Engineer: The target is a GYD domain-containing protein from a Verrucomicrobiota bacterium, possibly just one domain of it.

Target sequence: MPTFIMLTKIAPSFTRELLTVEELGREIGVRVRAHCPSVKWTAHYAILGPYDFMDIFEAKDQAEASEVALITSTVGGATTETWGGLPYEKFVEVAKDAAKP

Starting nanobody, numbered sequentially along the chain: QVKLEESGGGLVQAGGSLRLSCAASGSTISDYDIGWFRQAPGKEREFVADIAPSSGQTYYADSVKGRFTIYRDNYKNTVYLQMNSLKPEDTAVYYCNAFDTYTWPQYWGQGTQVTVSS

Predicted complex (target, then binder):
């Protein structure tokens, strides 16, 4: 399955206690499991910088990955930026093929 | 790491009831978000019901609301799915899933077959 990297920024208007952050993560996880059953989370970090969280997941296709992003932005009052990810070994295969005459 | 074992599936007539069990070992079941999913032949796996860690807040798919009840027995380290008013469309393999809300890994059981005859 293709890999996606999602960066999440919680809206300033959604400033809550630490327990609310845990509840937010659970609610996103519940809804993703309900609507996006192929999704496999592979990394979950609170991060430093302009975004608050980074999540790496596998999903069936772009439509399923888009639904993950929509759920996250809807539940979290958040903005998201989602990148397609290609494992480095797969990238090397593609790069070698592209170098062929 | 939690290990999950489903049981309680079987053959039942439409309108009947079954109770599925999801027994956990290796960890405390109330530390996980526990969900039931099902997969009918030729269809994608779909969400059925979920119970939150600690608080026990529950969630249901629209297709099962009012008919299915998820609940947890912390003493037995087990989550149950009570299925009432069963319909032929409920026929599927039912899977239990545990989601660790801190690290986000998930664990699946092997599944239990539910067959509802008309």
């Amino acid at each position: 399955m293709p890999t996606f990297i999602m960066l999440t920024k919680i809206a300033p208007s959604f400033t809550r206690e630490l327990l609310t952050v845990e509840e937010l993560g659970r609610e996103i996880g519940v809804r993703v499991r309900a609507h996006c059953p192929s999704v496999k989370w592979t990394a979950h970090y609170a991060i430093l910088g302009p975004y608050d969280f980074m999540d790496i997941f596998e999903a069936k296709d772009q439509a399923e990955a888009s639904e993950v992003a929509l759920i996250t932005s809807t539940v979290g009052g958040a903005t998201t930026e989602t990148w397609g990810g290609l494992p480095y070994e797969k990238f090397v295969e593609v790069a070698k093929d592209a170098a062929k005459p | 790491q939690v290990k999950l074992e489903e049981s309680g599936g079987g053959l039942v007539q439409a309108g009947g009831s079954l109770r599925l069990s999801c027994a956990a070992s290796g960890s405390t079941i109330s530390d996980y978000d526990i969900g039931w999913f099902r997969q009918a032949p030729g269809k994608e796996r779909e969400f059925v019901a979920d119970i939150a860690p600690s608080s026990g807040q529950t969630y249901y798919a629209d297709s099962v609301k009012g008919r299915f009840t998820i609940y947890r027995d912390n003493y037995k380290n087990t989550v149950y799915l009570q299925m009432n008013s069963l319909k032929p469309e409920d026929t599927a393999v039912y899977y239990c899933n545990a989601f660790d809300t801190y690290t986000w890994p998930q664990y699946w059981g092997q599944g239990t077959q539910v067959t509802v005859s008309s």

Analyst: Every structure here is computed rather than measured, as is every verdict on whether a mutation strengthens binding, weakens it or leaves it alone.

Engineer: The first candidate changes the nanobody's D to T at position 33 and F to M at position 99. In CDR1, D33 forms salt bridges with the target's R26 and R33, while F99 in CDR3 rests against target G29, R33 and W41. What happens?

Analyst: It is predicted to bind more weakly, with no reliable placement on the target. Losing a negative charge beside the arginines could explain that, as could losing the ring.

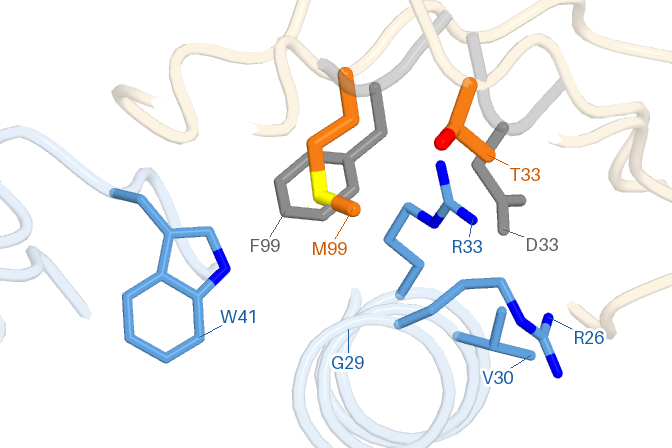
D to T at position 33 and F to M at position 99 near target R26, R33 and W41, with old side chains gray, new ones orange and target residues blue. Dashes in these pictures mark polar contacts in a single prediction; the description keeps to bonds found in a majority of the models.

Engineer: What about A to M at position 52, F to L at position 99 and Y to F at position 102? The binder's A52, in CDR2, touches target R26, and its Y102 hydrogen-bonds to target E22.

Analyst: Predicted binding is weaker, and the docking is uncertain. Added bulk at 52, a missing ring at 99 and a missing hydroxyl at 102 are all possible causes.

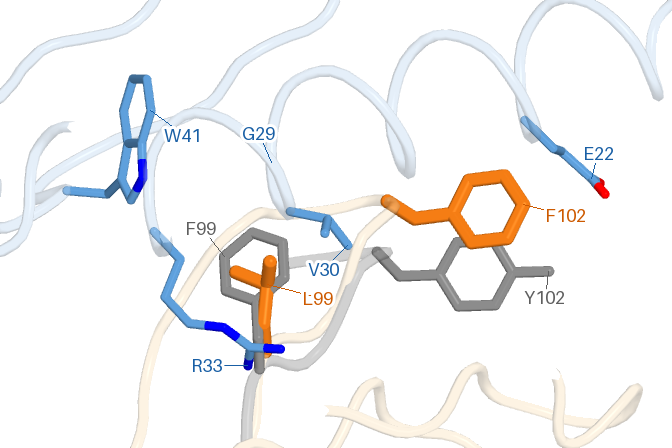
Y to F at position 102 and F to L at position 99, with target E22, G29, R33 and W41.

Engineer: Next are I to L at position 34, N to H at position 97 and F to Y at position 99. The binder's I34 only grazes target R33, while its N97 hydrogen-bonds to that arginine.

Analyst: This candidate is expected to bind more weakly, and no clear pose emerges. Larger side chains at 97 and 99 may crowd the arginine.

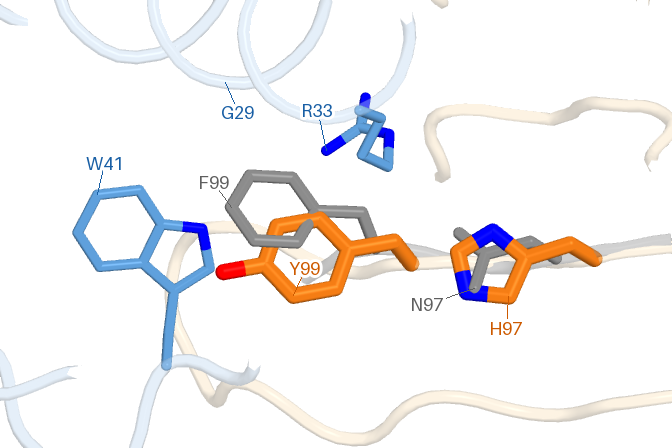
F to Y at position 99 and N to H at position 97, with target G29, R33 and W41.

Engineer: In CDR2, take D to K at position 50 and Y to I at position 59. D50 makes a salt bridge with target R33. Y59 hydrogen-bonds to target R26 and lies against V30.

Analyst: The prediction is weaker binding, without a dependable complex. Lysine puts a positive charge where an acid pairs with arginine, so repulsion is plausible, though position 59 may contribute.

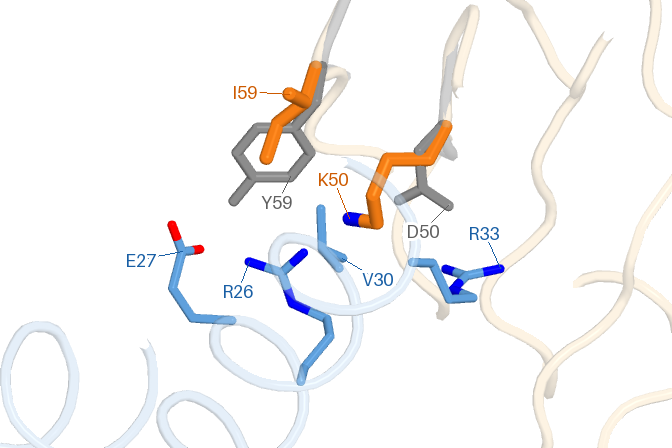
D to K at position 50 and Y to I at position 59, laid onto the parent sequence's pose, with target R26, V30 and R33.

Engineer: Suppose the same CDR2 contacts get D to N at position 50 and Y to F at position 59, along with F to Y at position 99?

Analyst: That is also predicted to bind more weakly, and its position is unresolved. Asparagine keeps the shape of aspartate but cannot form a salt bridge, which may matter, although the other mutations cloud the comparison.

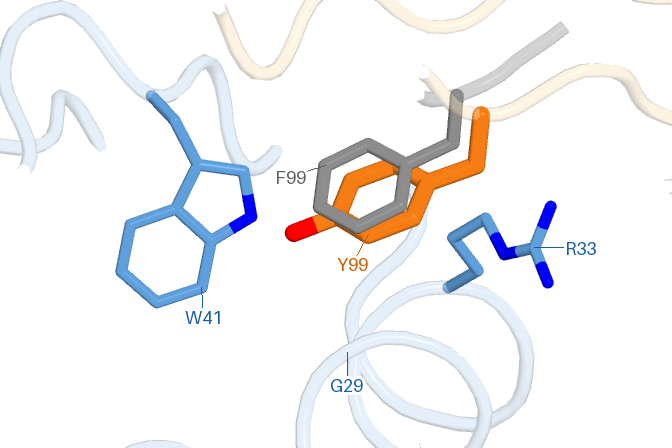
F to Y at position 99, with target G29, R33 and W41.

Engineer: How does F to I at position 99 do alone, where the ring meets target G29, R33 and W41?

Analyst: Modelled binding weakens, and the nanobody finds no convincing fit. Being hydrophobic is apparently not enough. A flat ring can lie over the helix at a glycine and alongside an arginine, which branched isoleucine probably does poorly.

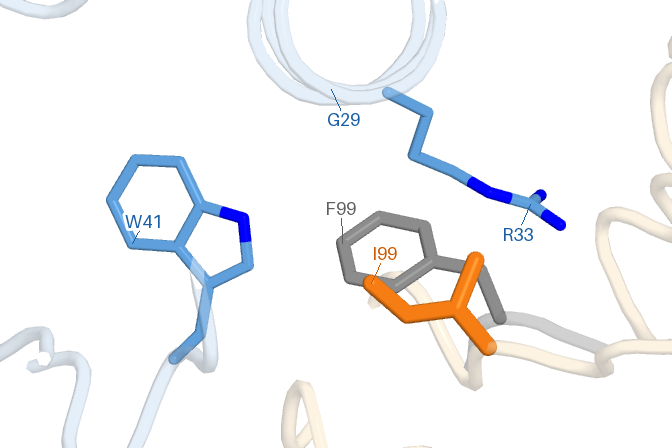
F to I at position 99, with target G29, R33 and W41.

Engineer: And A to G at position 52, removing the methyl that touches target R26?

Analyst: It is predicted to bind about as tightly, though its pose is uncertain. The methyl seems to contribute little. The parent sequence is still the starting nanobody.

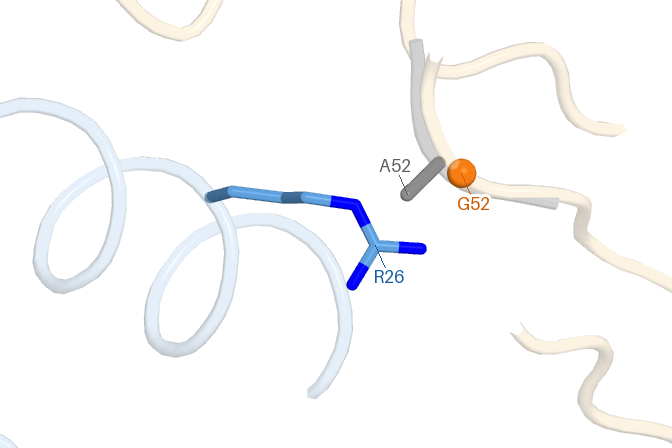
A to G at position 52, with target R26.

Engineer: Within CDR3, consider N to I at position 97, F to K at position 99 and T to Y at position 101. N97 and F99 both contact target R33, and T101 leans on target R26.

Analyst: Weaker binding is predicted, with no settled orientation. Isoleucine cannot replace the hydrogen bond, and lysine brings like charge toward the arginine, but no single mutation can be blamed.

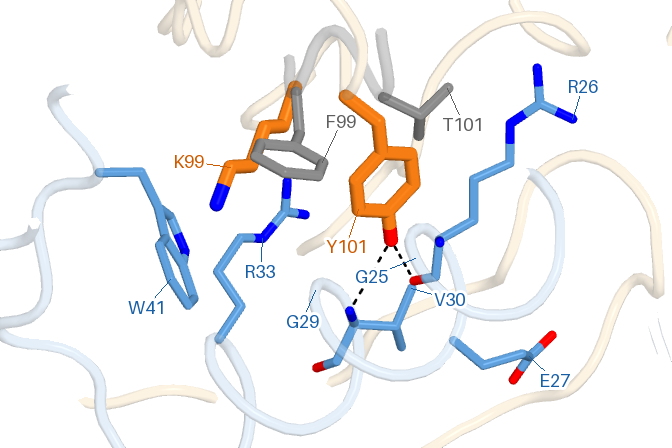
T to Y at position 101 and F to K at position 99, with target R26, G29, R33 and W41.

Engineer: What does G to L at position 35 do? That CDR1 glycine only brushes target R33.

Analyst: The candidate is computed to bind more weakly and cannot be placed reliably. Glycine may be leaving room for the arginine, and leucine would fill that space.

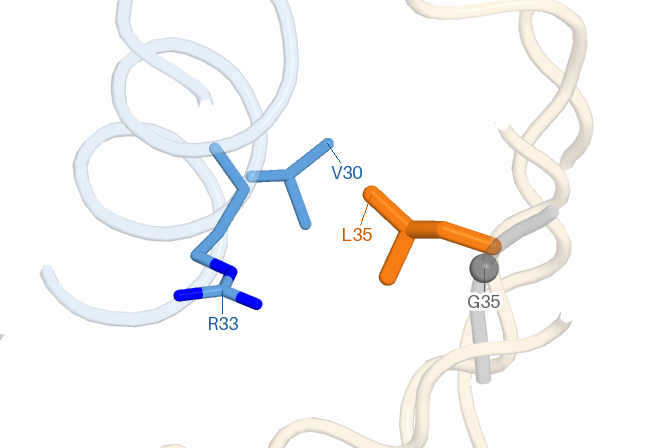
G to L at position 35, with target V30 and R33.

Engineer: Now N to D at position 97, F to N at position 99 and T to Y at position 103. The first two residues meet target R33, and T103 has only a glancing contact with target H44.

Analyst: Predicted binding falls, and the arrangement is unclear. An acid near the arginine looks reasonable, but any benefit could be masked by the loss of the ring at 99.

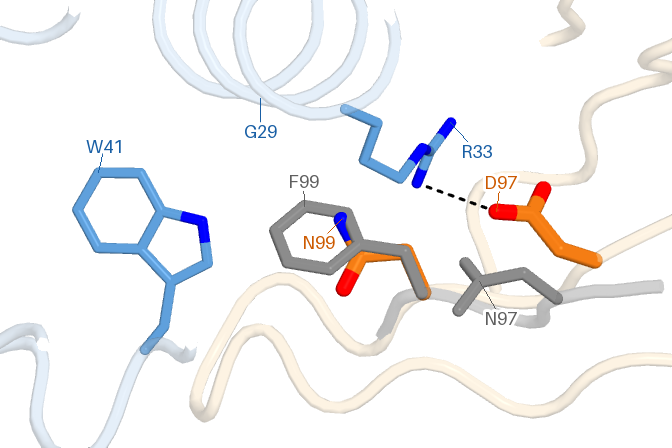
F to N at position 99 and N to D at position 97, with target G29, R33 and W41.

Engineer: Take Y to L at position 59 with P to R at position 105. Y59 contacts target R26 and V30, while P105 in CDR3 has no lasting contact with the target.

Analyst: This one is predicted to bind far more tightly and becomes the parent sequence. The binder's L59 just skims target V30, its R105 makes no stable contact, and its W104 now also reaches target I28. The contacts don't explain so large a gain. Replacing proline might let CDR3 settle differently, but neither mutation is tested alone.

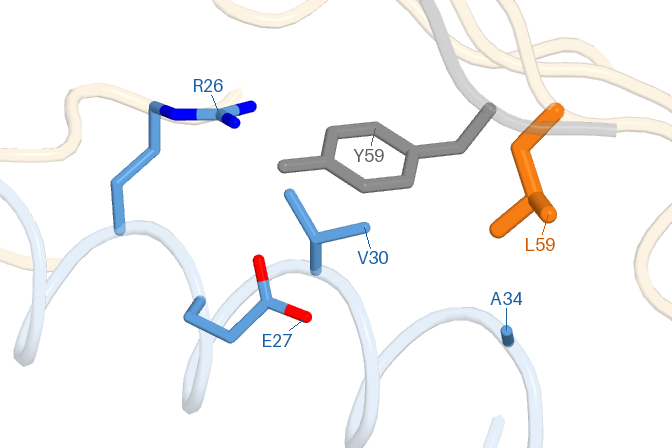
Y to L at position 59, with target R26, E27, V30 and A34.

Engineer: On that parent sequence, what about F to D at position 99? The ring now touches target G29 and R33.

Analyst: Binding is predicted to be much weaker, and no trustworthy pose remains. Even a charge complementary to arginine apparently cannot replace the ring's broad packing surface.

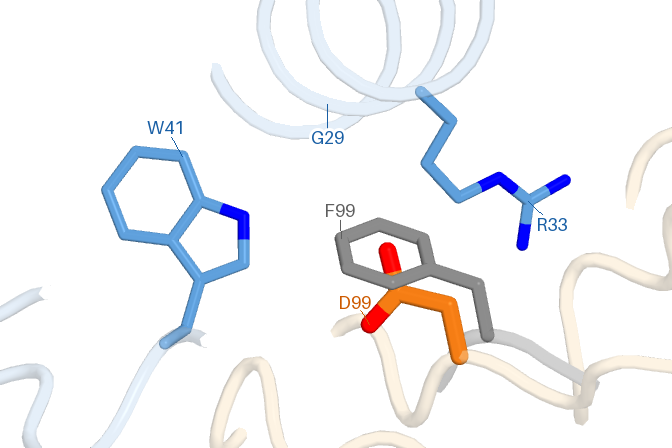
F to D at position 99, with target G29, R33 and W41.

Engineer: Next come Y to R at position 102 and W to S at position 104. Y102 hydrogen-bonds to target E22. W104 spans target G25 and I28 on the helix and W41, H44 and D55 on the strands.

Analyst: The pair is expected to bind more weakly. R102 forms no lasting contact, despite the nearby acid, and S104 keeps only target W41. The nanobody shifts, gaining some contacts elsewhere but losing the salt bridge from its E44 to target K60. Serine probably leaves the space between helix and strands underfilled.

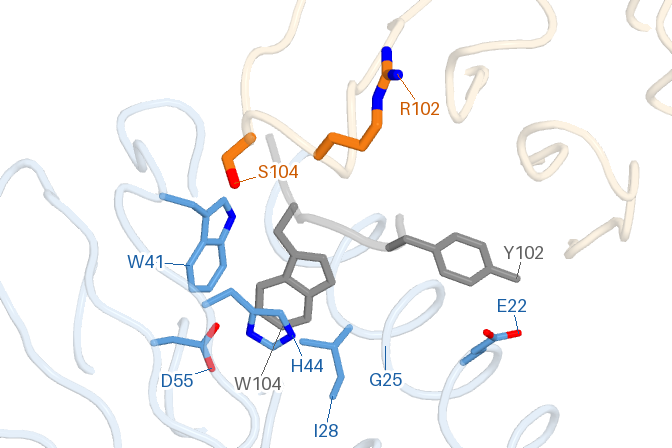
W to S at position 104 and Y to R at position 102, with target E22, G25, I28, W41, H44 and D55.

Engineer: What if that same tryptophan changes alone, W to Y at position 104?

Analyst: The result is predicted to bind more tightly, so Y104 is carried forward. It packs against target G25, G29, W41 and H44 and hydrogen-bonds to the backbone of both glycines. Glycines leave a helix backbone accessible, which likely suits a ring tipped with a hydroxyl. Meanwhile the binder's D33 gains contact with target V30 and gives up its salt bridge to R33.

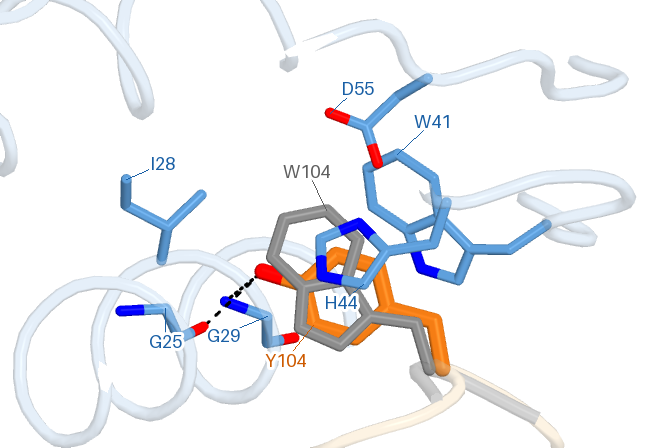
W to Y at position 104, with target G25, G29, W41 and H44.

Engineer: Consider N to V at position 97 with F to Y at position 99. N97 still hydrogen-bonds to target R33, and F99 lies on G29 and R33.

Analyst: Far weaker binding is predicted, with no credible docking. Valine cannot make that hydrogen bond, and the added hydroxyl at 99 may not fit. Their effects can't be separated.

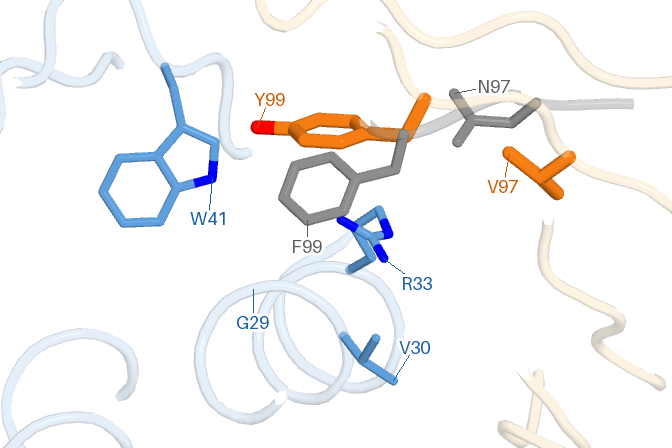
F to Y at position 99 and N to V at position 97, with target G29, V30 and R33.

Engineer: How about L to H at position 59, T to S at position 101 and Y to L at position 102? L59 skims target V30, T101 touches R26, and Y102 packs against and hydrogen-bonds to E22.

Analyst: Together they are predicted to bind more tightly, and all three join the parent sequence. H59 has no persistent contact, S101 still touches target R26, and L102 rests on E22 without a hydrogen bond. That bond appears dispensable, but the contacts don't reveal where the gain comes from.

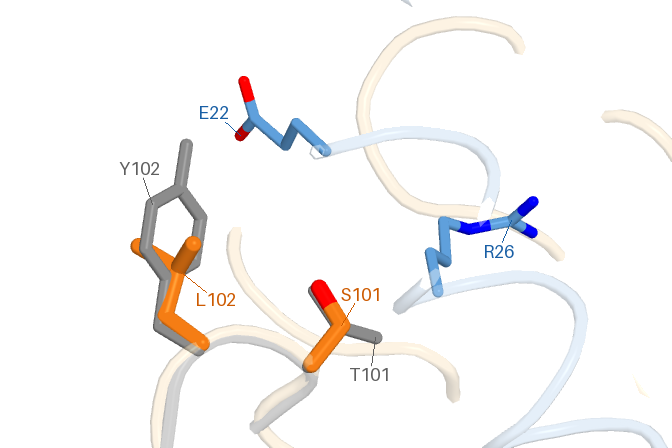
Y to L at position 102 and T to S at position 101, with target E22 and R26.

Engineer: And Y to S at position 104, where tyrosine meets the target's glycines, W41 and H44?

Analyst: Computed binding is far weaker, and the pose becomes uncertain. Serine has a hydroxyl too, but presumably lacks both the reach to the backbone and the bulk to fill the site.

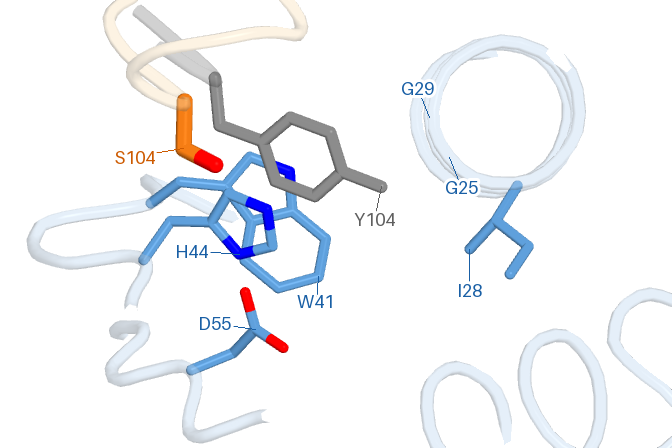
Y to S at position 104, with target G25, G29, W41 and H44.

Engineer: Take D to S at position 33 and F to I at position 99. The binder's D33 has a salt bridge to target R26 and a backbone hydrogen bond with target R33. F99 now covers G29, V30 and R33.

Analyst: It is predicted to bind much more weakly, with no firm placement. Isoleucine at 99 is already unfavorable alone in the starting nanobody, so the cost of removing the acid stays uncertain.

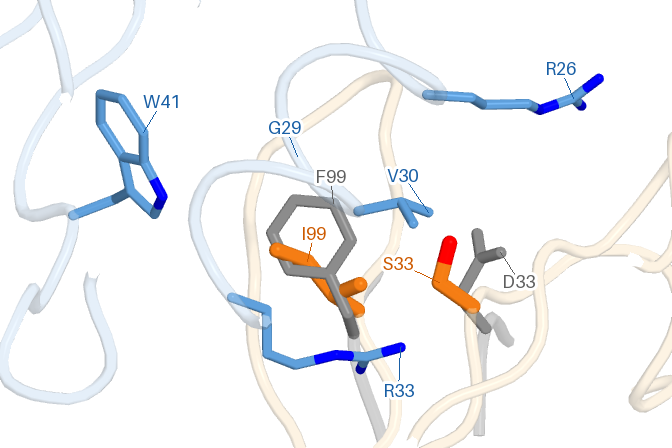
D to S at position 33 and F to I at position 99, with target R26, G29, V30 and R33.

Engineer: What about G to E at position 35, F to K at position 99 and Y to H at position 104? G35 sits at the edge of target R33, and the two rings share target G29.

Analyst: The prediction is far weaker binding, with no well-defined complex. Glutamate may crowd the arginine, lysine may repel it, and histidine is shorter than tyrosine. Any of these could contribute.

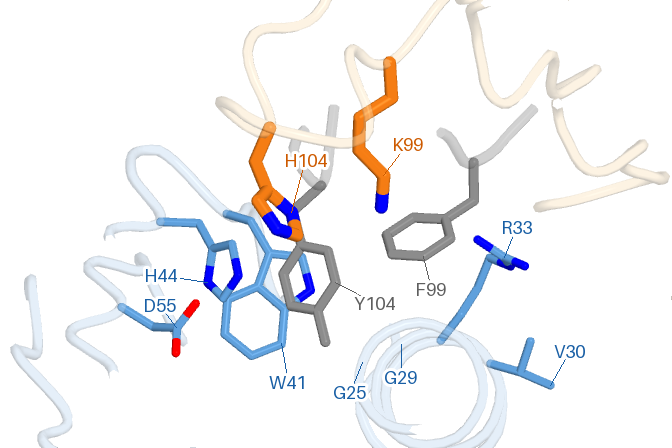
Y to H at position 104 and F to K at position 99, with target G25, G29, R33, W41 and H44.

Engineer: Which design comes out best overall?

Analyst: The one carrying H59, S101, L102, Y104 and R105. It is predicted to bind far more tightly than the starting nanobody, with a confidently modelled interface.

Final sequence: QVKLEESGGGLVQAGGSLRLSCAASGSTISDYDIGWFRQAPGKEREFVADIAPSSGQTHYADSVKGRFTIYRDNYKNTVYLQMNSLKPEDTAVYYCNAFDSLTYRQYWGQGTQVTVSS

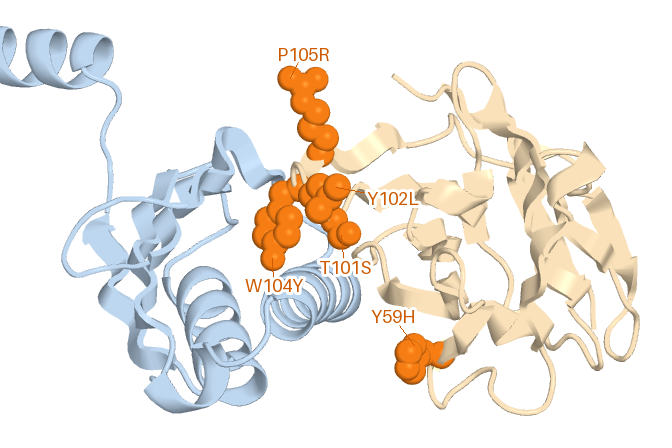
The whole final complex, with the target pale blue, the binder pale orange and side chains that differ from the start as orange spheres.

Engineer: So what does this target want from a binder?

Analyst: The predictions favor rings against its glycine-bearing helix. Binder position 99 prefers phenylalanine over target G29, V30 and R33, and every candidate replacing it fares worse. Position 104 prefers tyrosine, which reaches the backbone of target G25 and G29 while packing on W41 and H44.

They also favor polar partners for the target's arginines: binder D33 for R26, and D50 and N97 for R33, although none of these is changed alone. The nanobody's framework adds F37 on target R33 and P37, F47 on A34, and E44 paired with K60. Binder positions 59, 101 and 102 look more tolerant, and R105 arrives with the large predicted gain despite making no stable contact.

The things to avoid are bulk at binder position 35, loss of the ring at 99 or 104, and probably positive charge facing target R33.